Client: What is the target, and where is the antibody modelled to sit?

Consultant: It is a DUF3630 family protein from Idiomarina. The site spans several strands and neighbouring loops, mixing aromatic, small and acidic side chains.

Client: Here is the target sequence: MEDNVITLKSTPPEADHELWVNELCERIGATIREKEWAADQFCWRLSINQRHWLLFYSEICDAVWLQALEEPEATVKALLVEHGYV

And here is the starting antibody Fv: VH: QVQLVESGGGVVRPGRSLRLSCAASGFTIRNYSMNWVRQAPGKGLEWVAYIMPFVNMSYYRDSVKGRFTISRDDSKNTLYLQMNSLRTEDTAVYYCARLSTVRLADGSDYAPMAVWGLGTTVTVSS VL: DIVMTQSPLSLSVTPGEPASISCRSSQSLLYSDGKNRLDWYLQKPGHSPQLLIYLASNRFSGVPDRFSGSGSGTEYTLKISRVEAEDVGVYYCMQGYKLPLTFGQGTKLEIK

Backbone model:
Amino acid sequence: MEDNVITLKSTPPEADHELWVNELCERIGATIREKEWAADQFCWRLSINQRHWLLFYSEICDAVWLQALEEPEATVKALLVEHGYV
Amino acid sequence: QVQLVESGGGVVRPGRSLRLSCAASGFTIRNYSMNWVRQAPGKGLEWVAYIMPFVNMSYYRDSVKGRFTISRDDSKNTLYLQMNSLRTEDTAVYYCARLSTVRLADGSDYAPMAVWGLGTTVTVSS
Amino acid sequence: DIVMTQSPLSLSVTPGEPASISCRSSQSLLYSDGKNRLDWYLQKPGHSPQLLIYLASNRFSGVPDRFSGSGSGTEYTLKISRVEAEDVGVYYCMQGYKLPLTFGQGTKLEIK
């Protein structure tokens, strides 16, 4: 099990996943630094309180997850719980 | 050069186990979604299992769920399919396949299954 | 599960003549980005499958331009403008819209 990975229970609607991701980012205090296609996944590199995260969305699996690139902060998970993402 | 080579197939009796390997070269397997696809003798292609990049999240066709496990060992750059409680209907050639990103004319990307291994044969027979 | 239905299941063609293979899906494969999640594969005798067409109409690298794909929603067609001996094999459509990924039954192409 990846200790630095958080799988979200909600996923964007088929349309407008960009808007959904923007809303998620606002709720958890994330700033989108870049966006790219990584293999078969949409990937956003995020900055949250000066720490780096990756957000992934797989269309085919209908799945969203966050990966901390550094030691994860408890506040990110708390905000995800507060807004119903986990 | 990107290449996939399967191994570990063989002849086994029902109820036994086999582990298939898919050795990857020319790319880092952790960075790609990987699939197993099988083909029974004289039949069409059938998707079996999928594993996400970076994490151990996996998905299976219903008929193998609970019996088969897809996994990878990043240090060996190798994909696995652990097949338990084998049945005669699992008899097939098993292929591993990688998604490969292509750039579209509108600047967007897509990742079809463009890299396939050579296949390894599993026969489950009384 | 999305059911993929191909027709015909077998096709015998005189060299130099056109061929057409149809694929129907049990639900729309058109995703919100406007792209149809339908890919075509050829499996030559004794070989692994090889990608021909992705997203209904895009030829994969190295695929001759006599191959073309069209269609949208639930109806798709692969055409070969002039069949050559090297085109012999089984053609599969596959939906990449959602798991489980599913293939059509295959269309065997033979030369008369």
């Amino acid at each position: 099990m990846e200790d630095n990975v958080i799988t979200l229970k909600s996923t964007p609607p088929e349309a407008d996943h960009e808007l959904w991701v923007n809303e998620l980012c606002e709720r958890i205090g994330a700033t989108i630094r870049e966006k790219e296609w990584a293999a078969d996944q949409f990937c956003w590199r995020l900055s949250i309180n000066q720490r780096h995260w990756l957000l992934f969305y797989s269309e085919i699996c209908d799945a969203v997850w966050l990966q901390a690139l550094e030691e994860p902060e408890a506040t990110v998970k708390a905000l995800l719980v507060e807004h119903g993402y986990v | 050069q990107v290449q996939l080579v399967e191994s570990g197939g063989g002849v086994v009796r029902p109820g036994r186990s086999l582990r298939l390997s898919c050795a990857a070269s020319g790319f880092t397997i952790r960075n790609y979604s990987m699939n197993w696809v099988r083909q029974a003798p004289g039949k069409g292609l059938e998707w079996v299992a999928y594993i996400m990049p970076f994490v151990n999240m996996s998905y299976y066709r219903d008929s193998v769920k609970g019996r088969f496990t897809i996994s990878r060992d990043d240090s060996k750059n190798t994909l696995y399919l652990q097949m338990n409680s084998l049945r005669t209907e699992d008899t097939a050639v098993y292929y591993c396949a990688r998604l490969s990103t292509v750039r579209l004319a509108d600047g967007s990307d897509y990742a079809p299954m463009a890299v396939w291994g050579l296949g390894t044969t599993v026969t489950v027979s009384s | 599960d999305i059911v993929m239905t191909q027709s015909p299941l077998s096709l015998s063609v005189t060299p130099g003549e056109p061929a057409s293979i149809s694929c129907r899906s049990s639900q729309s494969l058109l995703y919100s980005d406007g792209k149809n999640r339908l890919d075509w594969y050829l499996q030559k005798p004794g070989h692994s499958p090889q990608l021909l067409i992705y997203l209904a109409s895009n030829r994969f690298s190295g695929v001759p331009d006599r191959f073309s794909g069209s269609g949208s929603g639930t109806e798709y067609t692969l055409k070969i403008s002039r069949v050559e001996a090297e085109d012999v094999g089984v053609y599969y459509c596959m939906q990449g819209y959602k798991l489980p990924l599913t293939f059509g039954q295959g269309t065997k192409l033979e030369i008369k």

Consultant: Numbering runs sequentially along each chain, without an antibody numbering scheme. Every structure and change in binding I describe is a prediction, with no measurement behind it.

Client: The first round is heavy-chain M52G, in CDR-H2. What happens?

Consultant: The modelled interaction gets weaker. Glycine removes the side chain and loosens the backbone, but neither version has a reliable placement on the target, so contacts cannot explain it. The start remains the baseline, our best design so far.

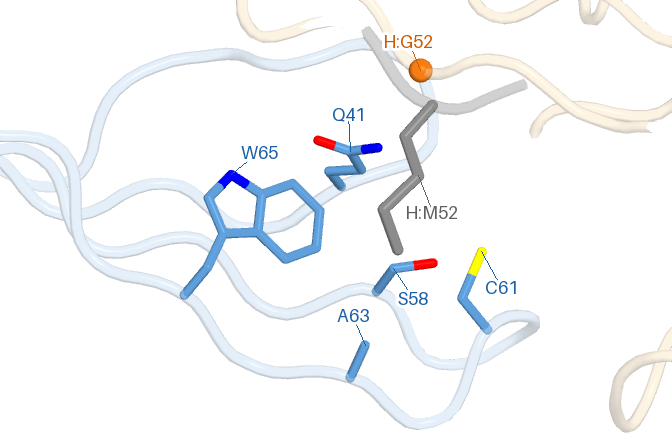
Heavy-chain M52G near target Gln41, Cys61 and Trp65, with the old side chain gray, the new orange and target residues blue. Throughout, dashed lines are the polar contacts of just the one model drawn; the text goes by what most predictions agree on, which may be fewer bonds.

Client: What about light-chain Y31F, in CDR-L1?

Consultant: Predicted binding weakens. The ring stays and its hydroxyl goes, but the complex is too uncertain to identify a lost partner.

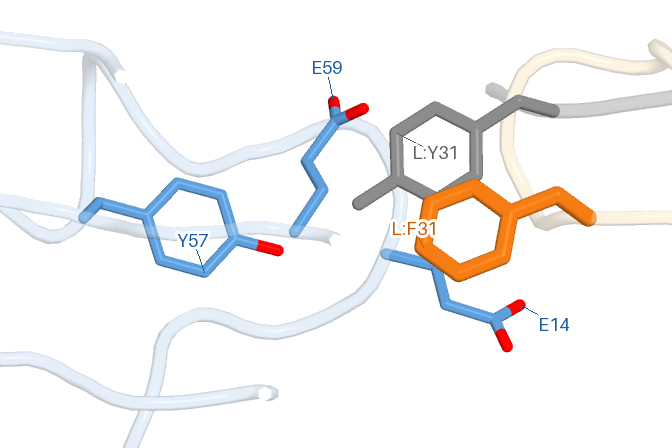
Light-chain Y31F with target Glu14, Tyr57 and Glu59.

Client: And heavy-chain Y59Q, in CDR-H2?

Consultant: This gives a weaker modelled interaction. A flexible amide replaces an aromatic ring, again with no dependable structure to interpret.

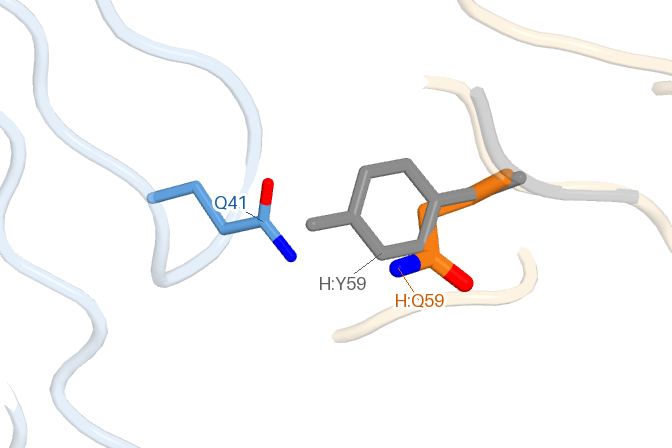
Heavy-chain Y59Q near target Gln41, with the old binder laid onto the new pose.

Client: What does heavy-chain P53A do in that loop?

Consultant: The modelled interaction gets much stronger, and this becomes the baseline. The antibody now has a well-defined placement, although Ala53 only grazes target Ala39 and Gln41. Proline restricts the backbone and lacks an amide hydrogen, so the gain may come from letting the loop settle differently.

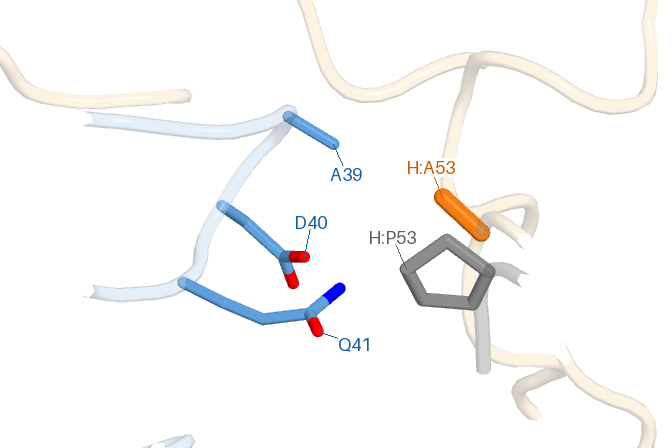
Heavy-chain P53A with target Ala39, Asp40 and Gln41.

Client: How does nearby heavy-chain M57P compare?

Consultant: It weakens the modelled interaction. Met57 rests against target Thr7 and Trp65, while proline keeps only Trp65. Shorter reach or a stiffer backbone could be responsible.

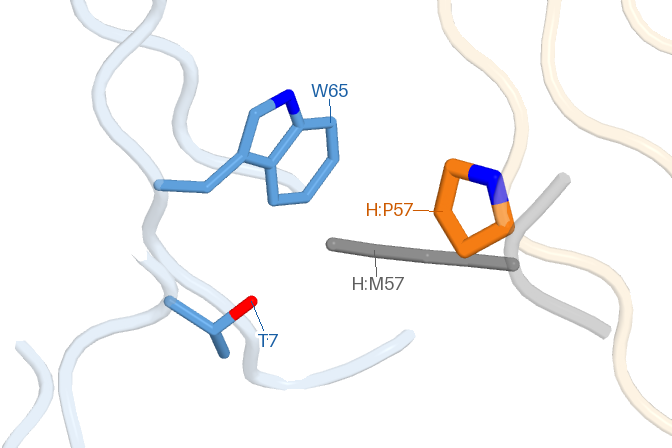
Heavy-chain M57P beside target Thr7 and Trp65.

Client: What comes of heavy-chain D109K, in CDR-H3?

Consultant: Predicted binding is about the same, so the baseline stays. Either side chain lies against target Trp37, though heavy-chain Val55 loses contact with target Trp65. Charge seems to matter little at this position.

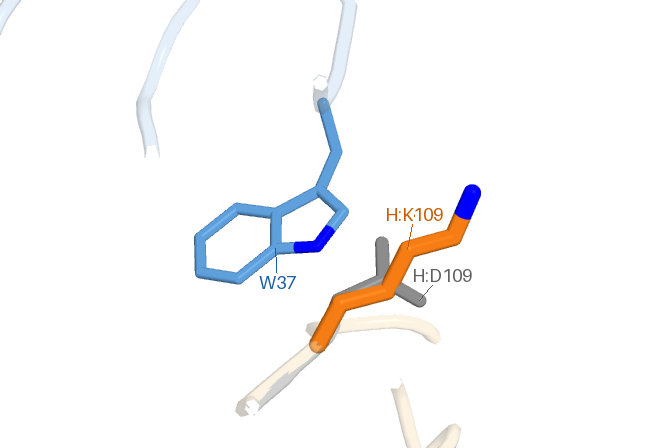
Heavy-chain D109K beside target Trp37.

Client: And heavy-chain F54L, in CDR-H2?

Consultant: The modelled interaction becomes much weaker. Phe54 covers target Ala38 and Ala39, and with leucine the antibody is no longer reliably placed. A broad, flat ring probably fits over these small residues better than a branched side chain.

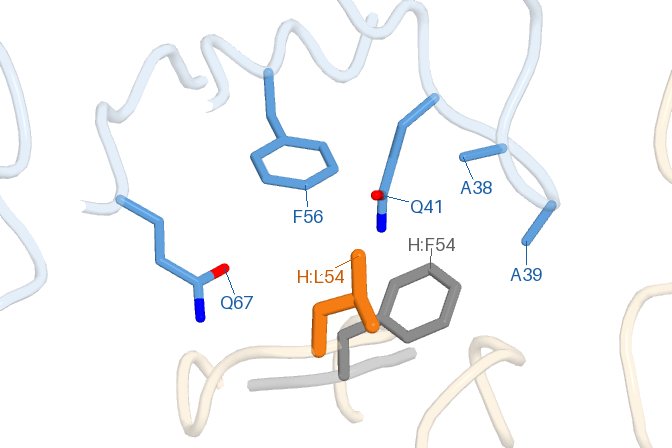
Heavy-chain F54L with target Ala38, Ala39 and Phe56.

Client: How does light-chain R37N, in CDR-L1, fare?

Consultant: Predicted binding falls sharply. Arg37 forms a salt bridge with target Glu59, whereas the variant has no trustworthy pose. Asparagine is short and neutral, so it likely lacks both the reach and the charge for that pairing.

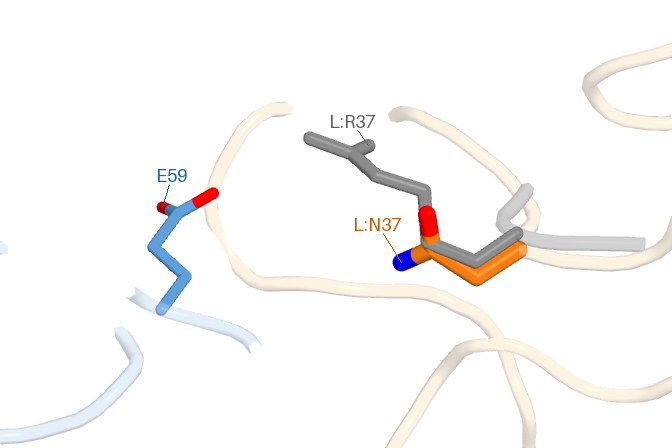
Light-chain R37N near target Glu59, with the variant laid onto the earlier design's pose.

Client: What about light-chain Y31N?

Consultant: The modelled interaction comes out weaker. Tyr31 leans on target Glu59, and asparagine hydrogen-bonds to it instead, while heavy-chain Phe54 gains contact with target Phe56. The new bond may not repay the lost packing, since polar groups must give up water to pair.

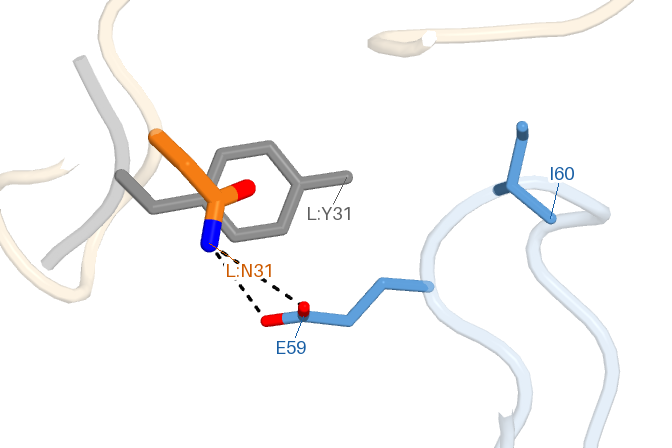
Light-chain Y31N with target Glu59 and Ile60.

Client: And light-chain Y97R, in CDR-L3?

Consultant: The modelled interaction holds roughly steady, and tyrosine stays. Its hydrogen bond and packing with target Glu14 give way to a salt bridge, apparently an even trade. Heavy-chain Tyr50 also replaces light-chain Leu101 against target Ile60.

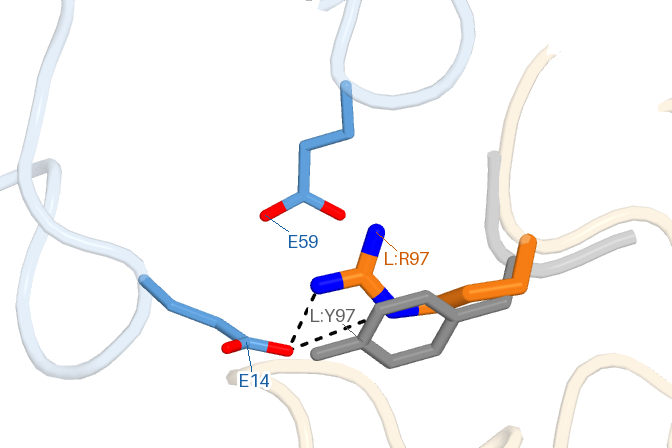
Light-chain Y97R with target Glu14 and Glu59.

Client: What does the heavy-chain substitution A111W do in CDR-H3?

Consultant: It makes the modelled interaction weaker. Ala111 touches target Asp40. Tryptophan keeps that contact, reaches target Trp37 and Ala39, and hydrogen-bonds to the Ala39 backbone, while light-chain Tyr31 picks up target Glu14. However, heavy-chain Thr101 loses its packing against target Trp37 and its hydrogen bonds to Trp37 and the Ala39 backbone. The large ring seems to displace a useful neighbour.

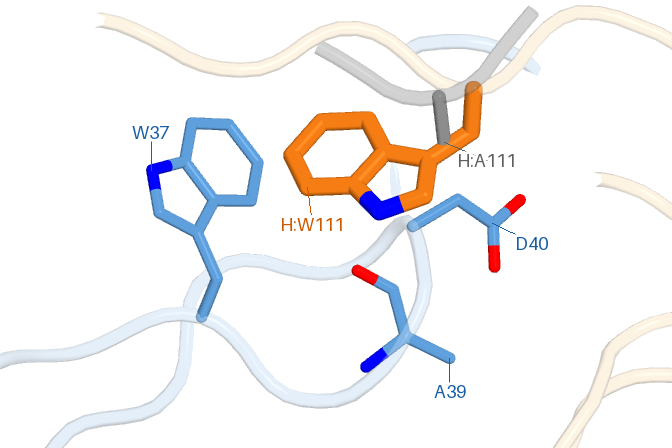
Heavy-chain A111W with target Trp37, Ala39 and Asp40.

Client: And heavy-chain A111Y?

Consultant: Predicted binding is far weaker than the baseline's. Alanine's contact with target Asp40 gives way to an uncertain complex. Both substitutions suggest limited room, though the contacts do not explain why tyrosine costs more.

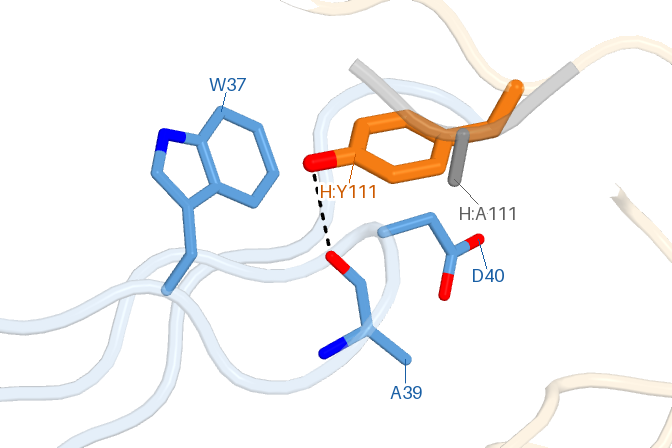
Heavy-chain A111Y with target Trp37, Ala39 and Asp40.

Client: What happens with heavy-chain D109N?

Consultant: The modelled interaction is essentially unchanged, so aspartate stays. Asparagine also rests on target Trp37. Negative, positive and neutral side chains all appear to serve here.

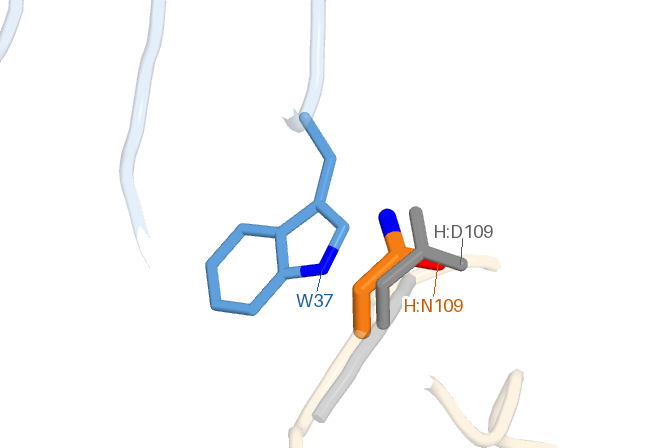
Heavy-chain D109N beside target Trp37.

Client: How does the round with light-chain Y31R go?

Consultant: The modelled interaction gets stronger, and Arg31 joins heavy-chain Ala53 in the baseline. Like tyrosine, it lies against target Glu59, but it adds a hydrogen bond to that residue's backbone. Combining packing with bonding may be what sets it apart from the other residues tried. Target Ile60 again swaps light-chain Leu101 for heavy-chain Tyr50, a shift that came with no net gain earlier.

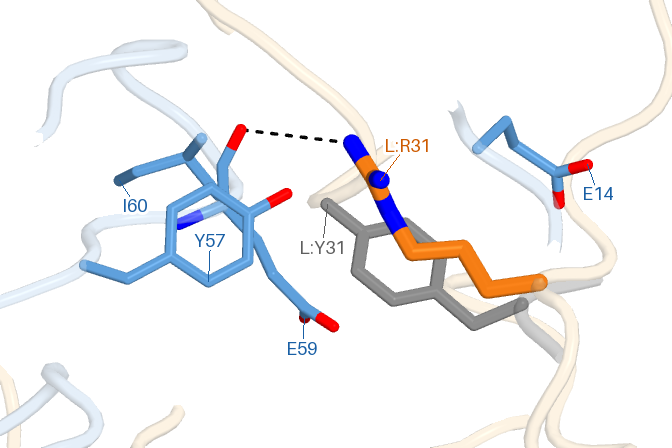
Light-chain Y31R with target Glu14, Glu59 and Ile60.

Client: What about heavy-chain M52A?

Consultant: Predicted binding strengthens, making this the baseline. Methionine touches target Gln41, Cys61 and Trp65, and alanine keeps only Trp65. Meanwhile, heavy-chain Tyr50 gains packing against target Asp40, and heavy-chain Val55 against target Val5. Light-chain Ser32 loses a hydrogen bond to the target Ala15 backbone, but light-chain Asp33 no longer sits near the like charge of target Glu59.

A smaller residue may let the whole interface reseat. Glycine may be too small or flexible, though it is tried with heavy-chain Pro53 still present, so the comparison is imperfect.

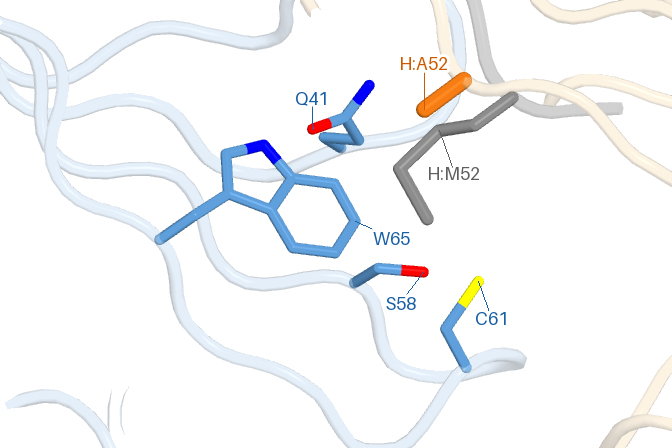
Heavy-chain M52A with target Gln41, Cys61 and Trp65.

Client: And heavy-chain S33R, in CDR-H1?

Consultant: The result is a much weaker modelled interaction. Serine's hydrogen bond to target Asp40 becomes a salt bridge, but heavy-chain Tyr50 loses its hydrogen bond and packing with Asp40, and heavy-chain Phe54 leaves target Ala38. New contacts from heavy-chain Ala53, Val55 and Met57, to target Gln41, Phe56 and Val5 respectively, do not compensate. Arginine probably crowds the arrangement around Asp40.

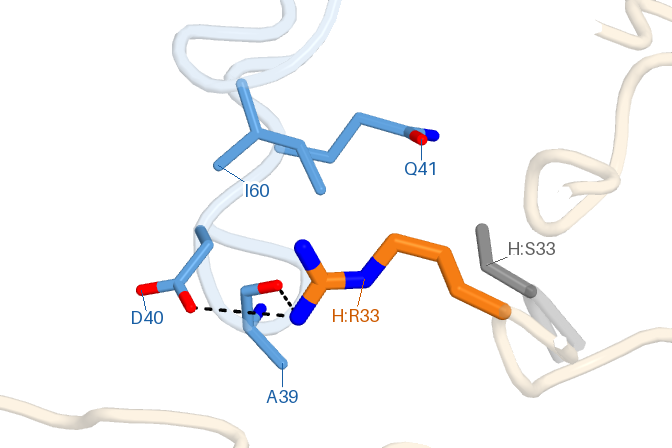
Heavy-chain S33R with target Ala39, Asp40, Gln41 and Ile60.

Client: What does heavy-chain F54Y do?

Consultant: Predicted binding stays about level, so phenylalanine remains. Tyrosine keeps target Ala38 and Phe56 but loses Ala39, while heavy-chain Val55 also reaches Phe56. Taken with the leucine result, this suggests that the aromatic ring is what matters.

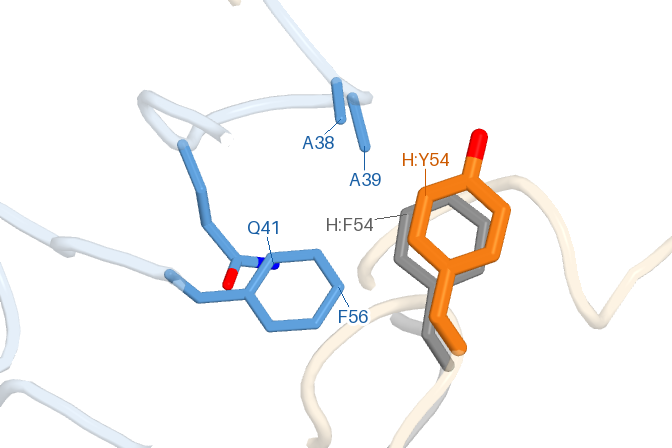
Heavy-chain F54Y with target Ala38, Ala39 and Phe56.

Client: And heavy-chain Y59W?

Consultant: There is little change in the modelled interaction, and the baseline stands. Tryptophan keeps target Cys61 and trades Trp65 for Ala63, while heavy-chain Ser33 gains a hydrogen bond to target Gln41. Either ring seems adequate for this nonpolar patch.

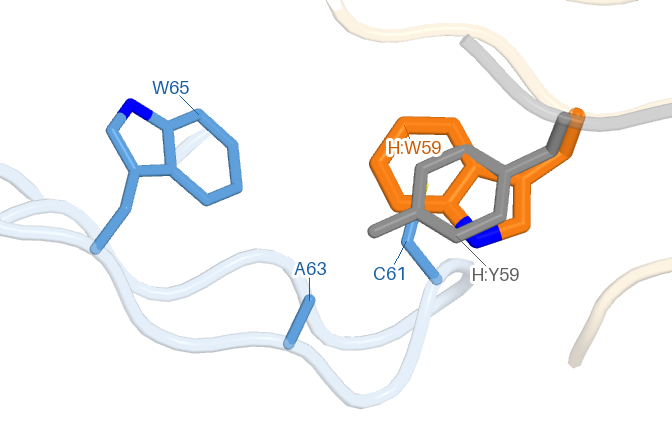
Heavy-chain Y59W with target Cys61, Ala63 and Trp65.

Client: Which design is best overall?

Consultant: The one carrying heavy-chain M52A and P53A with light-chain Y31R. Its interface is confidently modelled, and its predicted binding is much stronger than the start's. Its sequence is: VH: QVQLVESGGGVVRPGRSLRLSCAASGFTIRNYSMNWVRQAPGKGLEWVAYIAAFVNMSYYRDSVKGRFTISRDDSKNTLYLQMNSLRTEDTAVYYCARLSTVRLADGSDYAPMAVWGLGTTVTVSS VL: DIVMTQSPLSLSVTPGEPASISCRSSQSLLRSDGKNRLDWYLQKPGHSPQLLIYLASNRFSGVPDRFSGSGSGTEYTLKISRVEAEDVGVYYCMQGYKLPLTFGQGTKLEIK

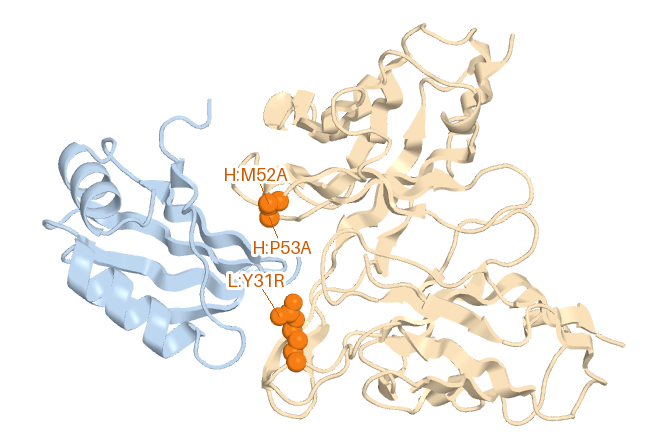
The whole final complex, with the target pale blue, the binder pale orange and side chains that differ from the start as orange spheres.

Client: So what does this target want from a binder?

Consultant: The predictions favor a largely nonpolar CDR-H2: alanines at heavy-chain 52 and 53, an aromatic ring at 54 over target Ala38 and Phe56, methionine at 57 against target Thr7 and Trp65, and an aromatic at 59 by target Cys61. Around target Asp40 they favor small heavy-chain Ser33 and Ala111, apparently leaving heavy-chain Tyr50 and Thr101 room to hydrogen-bond.

Target Glu59 suits arginines at light-chain 37, for the salt bridge, and 31, for packing and a backbone hydrogen bond. Light-chain 97 accepts tyrosine or arginine opposite target Glu14, and heavy-chain 109 tolerates either charge.

The predictions argue against proline at heavy-chain 53 or 57, bulk at heavy-chain 33 or 111, removing the ring at heavy-chain 54, and asparagine in place of either light-chain arginine. They also favor judging each new contact by what it costs its neighbours.